Engineer: The target is adenosylmethionine decarboxylase from Flavobacteriaceae, with this sequence: MHIGIHATWDAYNCNAHAISFVDKVEGVLHVITDTLDLKEVNGSFKQFEPVGVTGVILLEESHISIHTWPEHNYAAIDVFSCKAFDADLVTEIIKKELLSNQVKTTILNRGSLEMVKNVQKVLR

The starting minibinder is: GELPRAITEEEFEDFLAGVERDWEELRREYPRDGEDETLEELRERYMAAYRREKAKLDAERAARQ

This is the structural model for those sequences.
């Protein structure tokens, strides 16, 4: 058992226009959060010139971020969450919204409950 | 952090050619795919962004050097 999950997606062969500008990229992240029924707390997006985006949406119990390189047809998406979520569903949304035919999904468990229980003797 | 990587015009035109090709392919497969930008509008959006950023970076580099 673990405290949280950190999932990453490397999306290759993305349609460059889908990942060049903030308006498109923000829309993609909102499709993901809406589909997962996640409530946004705040968000921040940076438009790189001439193309490329970095974006983060802070959610009540998680975050989602994206970094895009349209010149490489590539986007990196990540979610760190204290709650379980359907990572395979996110993979399929990314494929559809970015027109990517190859998405590498990696899932890391964070915060082993065994280590938490066995190491700390004094609470701070 | 600041990411001041200046792409050359040649590199950007090569990138844009790929964007335009993909747009044309999508239009052929989905000819009624709404009221997206025309090819010329798409190209101008990208070139305007490129020229704006290049001018900004050239000015910034001149100030540093």
């Amino acid at each position: 058992m673990h405290i949280g999950i950190h999932a990453t997606w490397d999306a290759y062969n993305c349609n460059a226009h889908a990942i060049s500008f903030v308006d498109k990229v923000e829309g993609v992240l909102h499709v993901i959060t809406d589909t997962l029924d996640l409530k946004e707390v705040n968000g921040s997006f940076k438009q790189f010139e001439p193309v490329g985006v970095t974006g983060v949406i802070l959610l009540e119990e998680s975050h989602i971020s994206i970094h895009t390189w349209p010149e490489h047809n590539y986007a990196a998406i990540d979610v760190f969450s204290c709650k379980a979520f359907d990572a395979d569903l996110v993979t399929e949304i990314i494929k559809k919204e970015l027109l990517s035919n190859q998405v590498k999904t990696t899932i890391l468990n964070r915060g082993s409950l065994e280590m938490v229980k066995n190491v700390q003797k004094v609470l701070r | 952090g600041e990411l001041p990587r200046a792409i050359t015009e040649e590199e950007f035109e090569d990138f844009l050619a790929g964007v335009e090709r993909d747009w044309e392919e999508l239009r052929r497969e989905y000819p009624r795919d709404g009221e997206d930008e025309t090819l010329e509008e798409l190209r101008e959006r990208y070139m305007a962004a490129y020229r704006r950023e290049k001018a900004k970076l050239d000015a910034e580099r001149a100030a540093r050097q």

Analyst: Nothing here is measured in a lab; both the structures and the effect of each replacement are computed predictions.

Engineer: What does Y to T at position 46, in the binder's second helix, do?

Analyst: The modelled interface deteriorates. A large aromatic side chain becomes a small branched one, but neither this design nor the start has a reliable placement on the target, so contacts cannot explain the result. The start remains the running best.

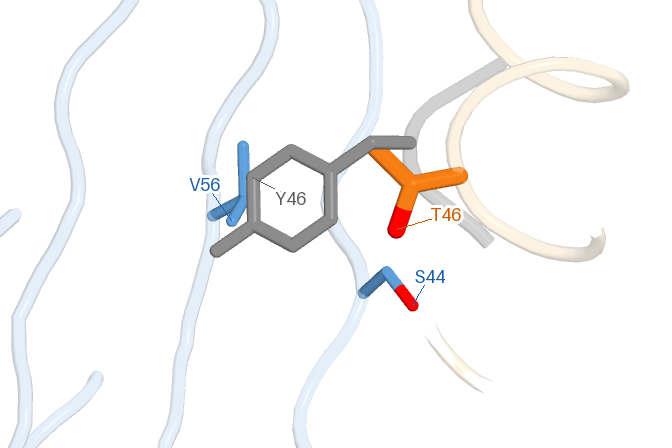
Y to T at position 46 near target S44 and V56, with the old binder overlaid on the new pose, the old side chain gray, the new one orange and target residues blue. These views use one predicted model apiece and draw its polar contacts as dashes; the discussion ignores those that don't recur across predictions.

Engineer: How about F to L at position 12, in the first helix, together with Y to I at position 50, in the second?

Analyst: With this pair, the modelled interface deteriorates. Both replacements trade an aromatic ring for a smaller aliphatic group. Their effects cannot be separated, and the binder's position is uncertain before and after.

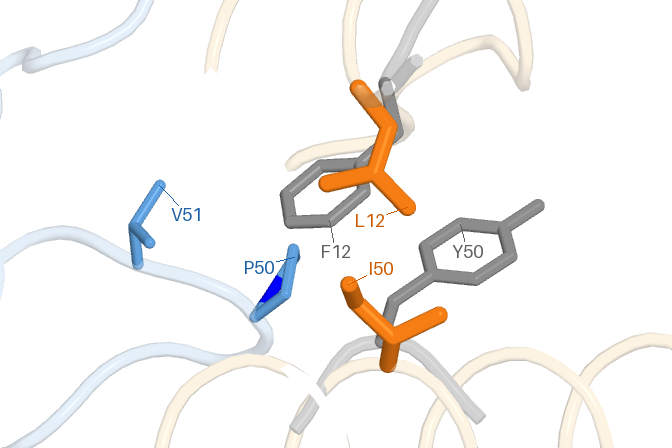
F to L at position 12 and Y to I at position 50, with target P50 and V51.

Engineer: And F to I at position 15, in the first helix, with A to F at position 49, in the second?

Analyst: Against the start, the modelled interface deteriorates. One helix loses a ring and the other gains one, but there are no trustworthy contacts to show which matters.

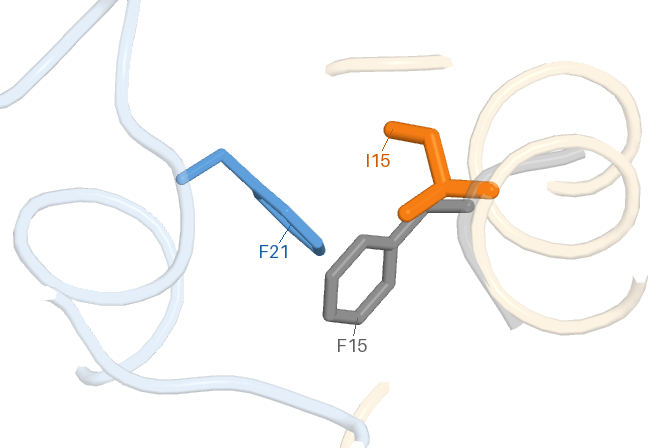
F to I at position 15 near target F21, with the old binder superimposed on the new pose.

Engineer: What happens with A to G at position 49 alone?

Analyst: The modelled interface deteriorates here too. Glycine generally makes helices less stable, which may contribute, though the docking is too uncertain to offer an explanation from contacts.

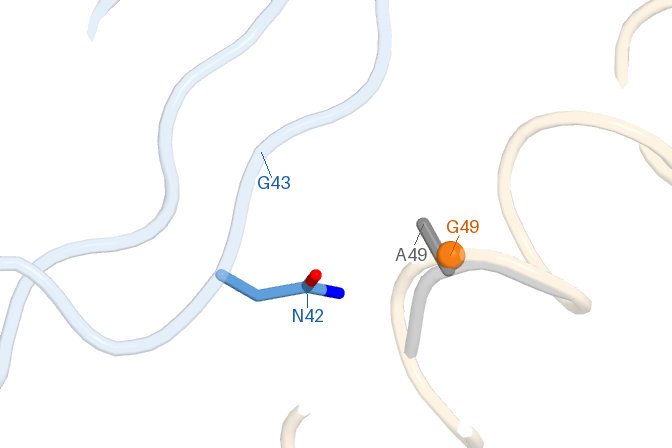
A to G at position 49 near target N42 and G43, with the old binder overlaid on the new pose.

Engineer: What about R to N at position 45, also in the second helix?

Analyst: The modelled interface deteriorates, leaving the start as the running best. Asparagine lacks arginine's reach and positive charge, but neither design settles clearly enough on the target to identify a lost partner.

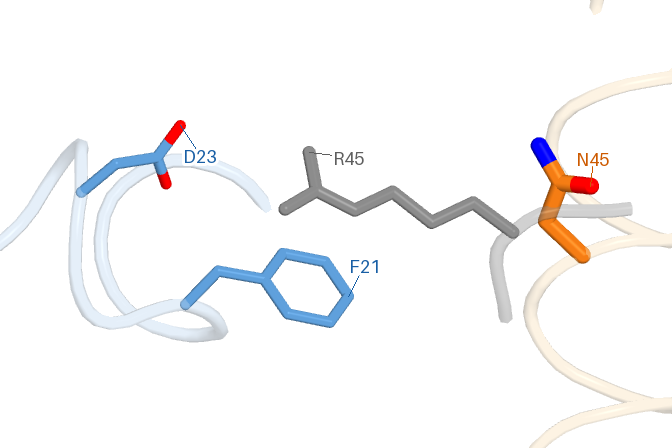
R to N at position 45, with target F21 and D23.

Engineer: Further along that helix, what does E to S at position 53 do?

Analyst: The modelled interface improves, and this design becomes the running best. The binder now has a credible placement, with its S53 against target E49 and P50. A glutamate there would put a negative charge close to target E49, so relief of repulsion is a plausible reason.

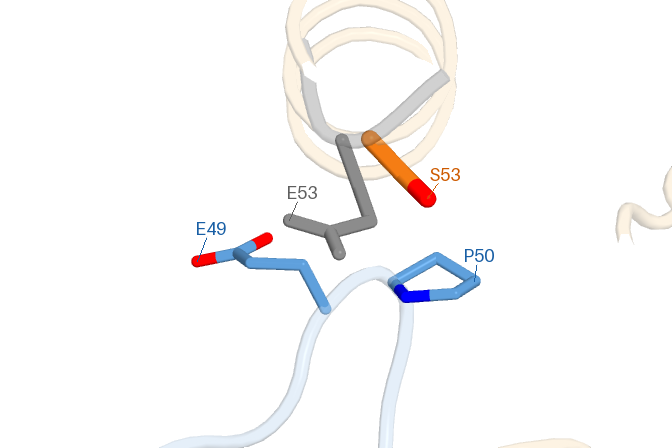
E to S at position 53, with target E49 and P50.

Engineer: From that design, what comes of Y to L at position 46 plus S to A at position 53?

Analyst: The modelled interface deteriorates. In the running best, binder Y46 hydrogen-bonds to target H17 and S20 and packs against both, as well as F21 and V51. Leucine cannot make those side-chain bonds, and alanine removes a hydroxyl beside target E49 and P50. The placement becomes uncertain again, and either replacement could be responsible.

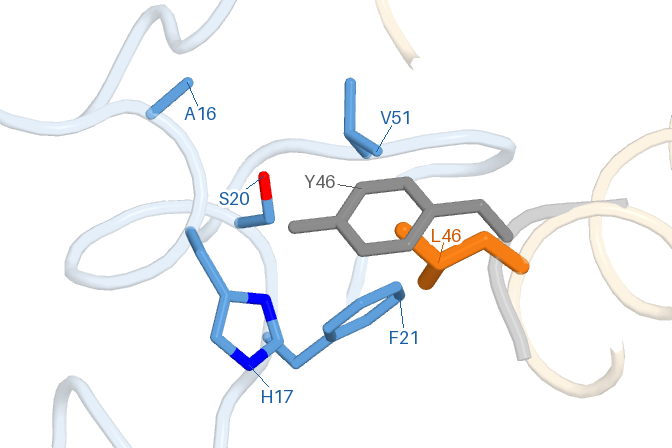
Y to L at position 46, overlaid on the earlier design's pose, with target A16, H17, S20, F21 and V51.

Engineer: Keeping S53, how does A to K at position 49 fare?

Analyst: The modelled interface deteriorates sharply. Binder A49 rests against target P50, whereas the lysine design has no dependable placement. A long, charged side chain probably fits poorly where a methyl group sits close to a proline ring.

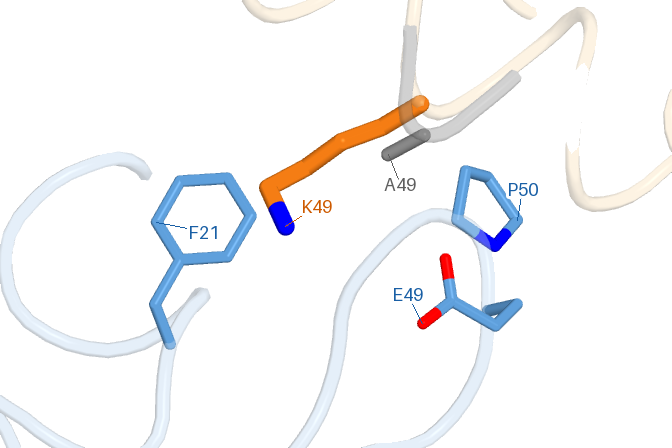
A to K at position 49, with target F21, E49 and P50.

Engineer: And A to Y at position 49?

Analyst: Again the modelled interface deteriorates by a wide margin. Alanine's contact with target P50 gives way to an unresolved pose. Tyrosine is uncharged, so bulk is the likelier problem it shares with lysine. Taken with the glycine result, this suggests a need for a small residue that supports a helix.

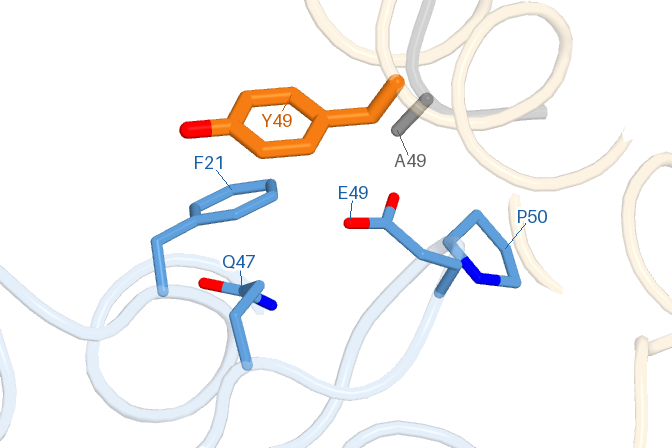
A to Y at position 49, with target F21, Q47, E49 and P50.

Engineer: In the first helix, what does L to A at position 26 do?

Analyst: The modelled interface improves, so A26 joins S53 in the running best. Binder L26 packs against target N15 and L99, while alanine only grazes them. Less contact does not readily explain the gain, although the leucine may crowd this edge of the site.

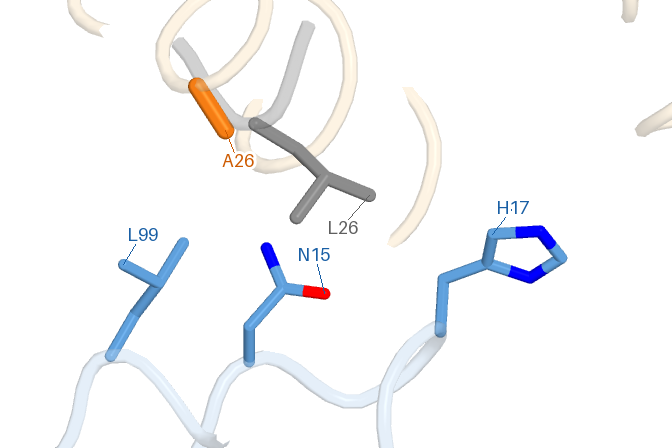
L to A at position 26, with target N15, H17 and L99.

Engineer: What about D to F at position 33, in the binder's loop, together with S to F at position 53?

Analyst: The modelled interface improves greatly, and both are carried forward. Binder D33 has no consistent partner, but F33 lies against target N15 and L99. Binder F53 keeps serine's neighbours, target E49 and P50, and aromatic rings often pack well against proline. Elsewhere, binder D36 gains a salt bridge to target K24, and binder E37 comes against target H17. Added nonpolar packing may seat the binder better, but neither replacement can be credited alone.

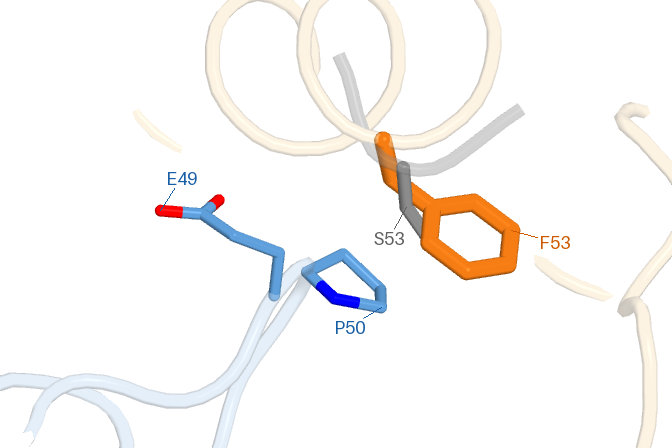
S to F at position 53, with target E49 and P50.

Engineer: On that background, how does W to N at position 23, in the first helix, compare?

Analyst: The modelled interface is essentially unchanged. Binder W23 packs against target H17, while N23 instead hydrogen-bonds to target N15, and binder E37 loses its packing with H17. The new bond may offset the lost packing. The running best keeps W23.

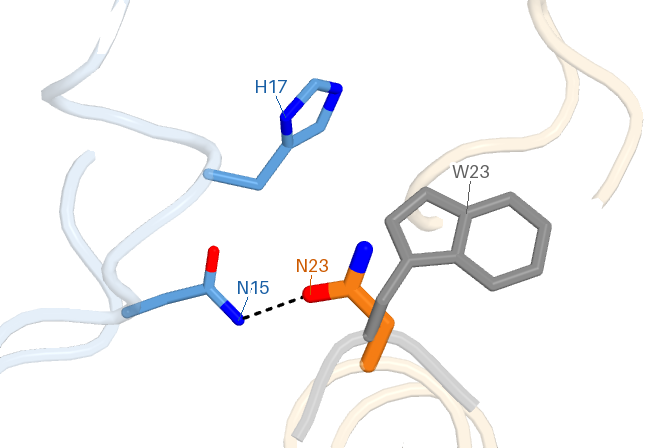
W to N at position 23, with target N15 and H17.

Engineer: What does Y to R at position 46 do?

Analyst: The modelled interface deteriorates severely. Tyrosine's hydrogen bonds to target H17 and S20 and its packing with F21 and V51 give way to a binder that cannot be placed reliably. Arginine can donate hydrogen bonds, but its flexible, charged side chain seems a poor substitute for a ring in this partly nonpolar patch.

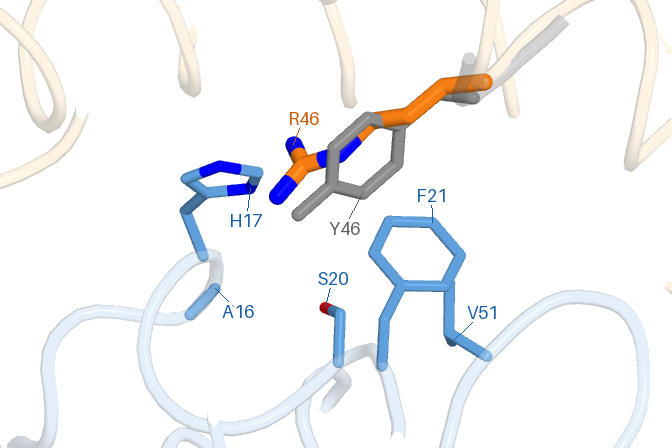
Y to R at position 46, superimposed on the earlier design's pose, with target A16, H17, S20, F21 and V51.

Engineer: And Y to E at position 30, in the loop?

Analyst: The modelled interface holds about level. Binder Y30 leans on target L99, and glutamate makes no lasting contact. That packing appears dispensable, perhaps because binder F33 also covers L99. Y30 stays in the running best.

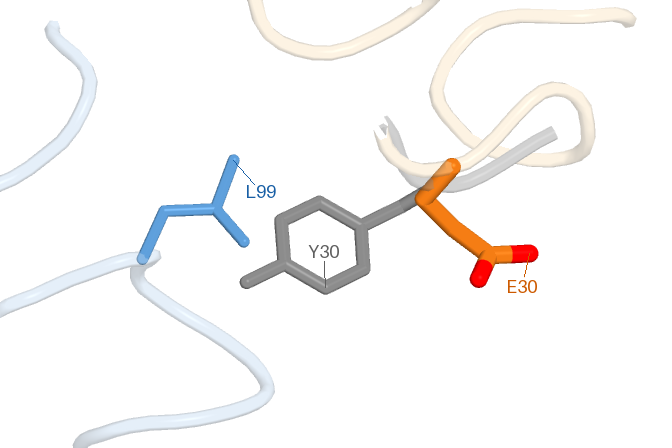
Y to E at position 30, with target L99.

Engineer: In the second helix, what about L to F at position 42?

Analyst: The modelled interface deteriorates. Both side chains pack against target H17, and binder V19 even gains contacts with target A16 and H17. The contacts therefore do not account for the decline, though the larger ring might fit less comfortably.

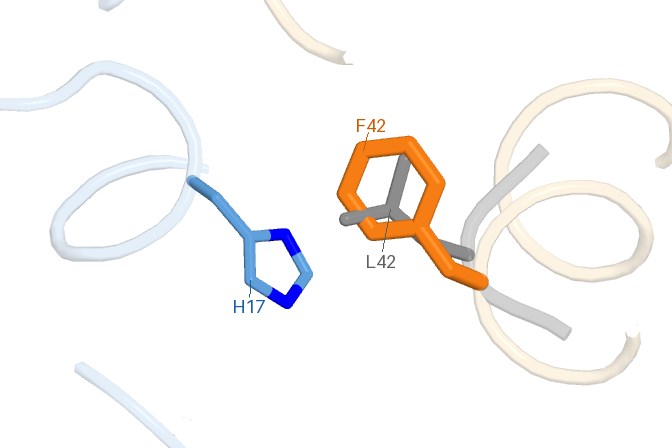
L to F at position 42, with target H17.

Engineer: How does R to F at position 45 turn out?

Analyst: There is a large deterioration in the modelled interface. Binder R45 packs against target F21 and forms a salt bridge with target D23. Phenylalanine retains only the packing, and the bridge from binder D36 to target K24 also disappears. A new contact between binder A49 and target F21 apparently cannot make up for the lost charge pairing.

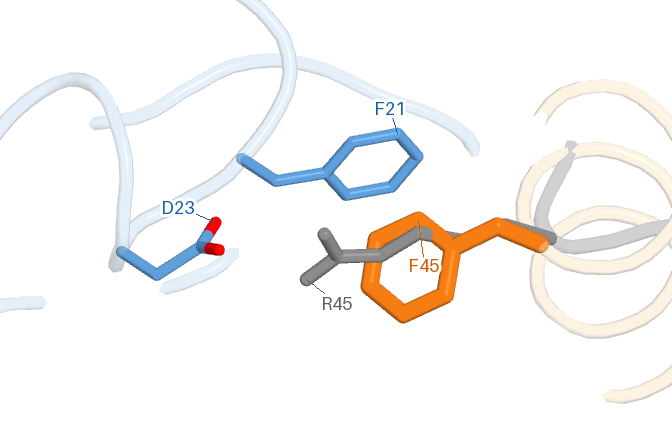
R to F at position 45, with target F21 and D23.

Engineer: What happens with F to R at position 15?

Analyst: The modelled interface deteriorates. Binder F15 nestles among target A16, V51, P70 and E71, whereas arginine merely brushes E71. This mostly nonpolar patch seems to suit a ring better than a positive charge, despite the nearby glutamate.

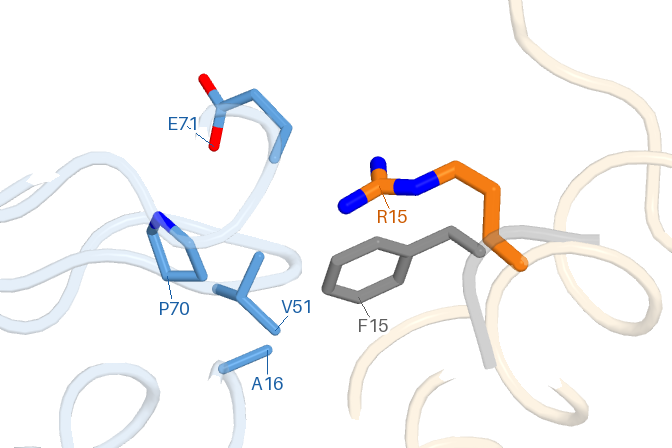
F to R at position 15, with target A16, V51, P70 and E71.

Engineer: And D to E at position 36, in the loop, with Y to N at position 46?

Analyst: The modelled interface deteriorates steeply. The pose becomes unreliable, so neither binder D36's salt bridge to target K24 nor binder Y46's contacts with target H17, S20, F21 and V51 have a clear counterpart. Glutamate preserves the charge while asparagine removes the ring, which makes position 46 the likelier cause, but this design does not isolate it.

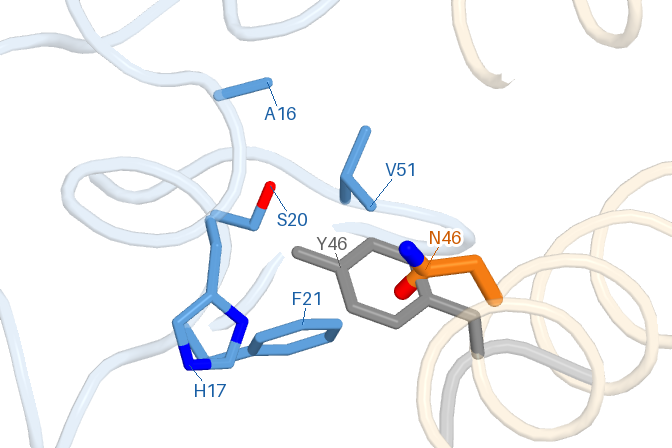
Y to N at position 46, with target A16, H17, S20, F21 and V51.

Engineer: Which design ranks highest overall?

Analyst: The one that differs from the start by L to A at position 26, D to F at position 33 and E to F at position 53. Its modelled interface is far better than the start's and is predicted with confidence. Its sequence is: GELPRAITEEEFEDFLAGVERDWEEARREYPRFGEDETLEELRERYMAAYRRFKAKLDAERAARQ

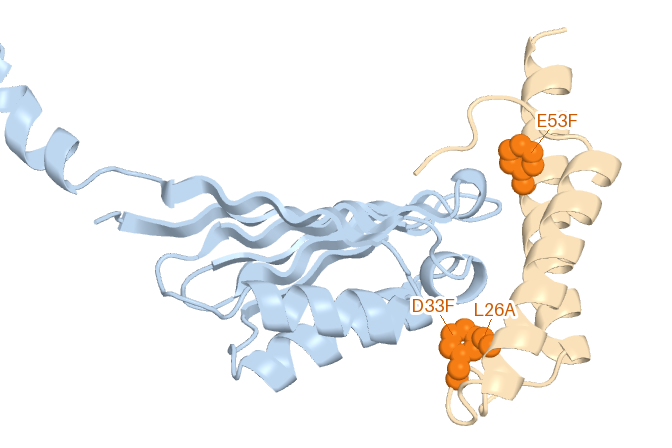
The whole final complex, with the target pale blue, the binder pale orange and side chains that differ from the start as orange spheres.

Engineer: So what does this target want from a binder?

Analyst: On the binder's second helix, the predictions favor tyrosine at 46, hydrogen-bonding to target H17 and S20 while packing against F21 and V51, and arginine at 45, pairing with target D23. They prefer leucine to phenylalanine at 42, a small alanine at 49 against target P50, and an uncharged residue at 53 beside target E49.

On the first helix, they favor phenylalanine at 15 for the patch around target V51 and P70, and alanine over leucine at 26. Phenylalanines at 33 and 53 are favored as a pair, covering target L99 and P50 respectively. The best model also pairs binder D36 and E37 with target K24, and binder R52 with target E49, though no design tests those positions singly. Binder positions 23 and 30 each tolerate the polar replacement tried.

The predictions argue against bulk or glycine at binder position 49, a negative charge at 53, losing the positive charge at 45, and giving up the aromatic rings at 15 and 46.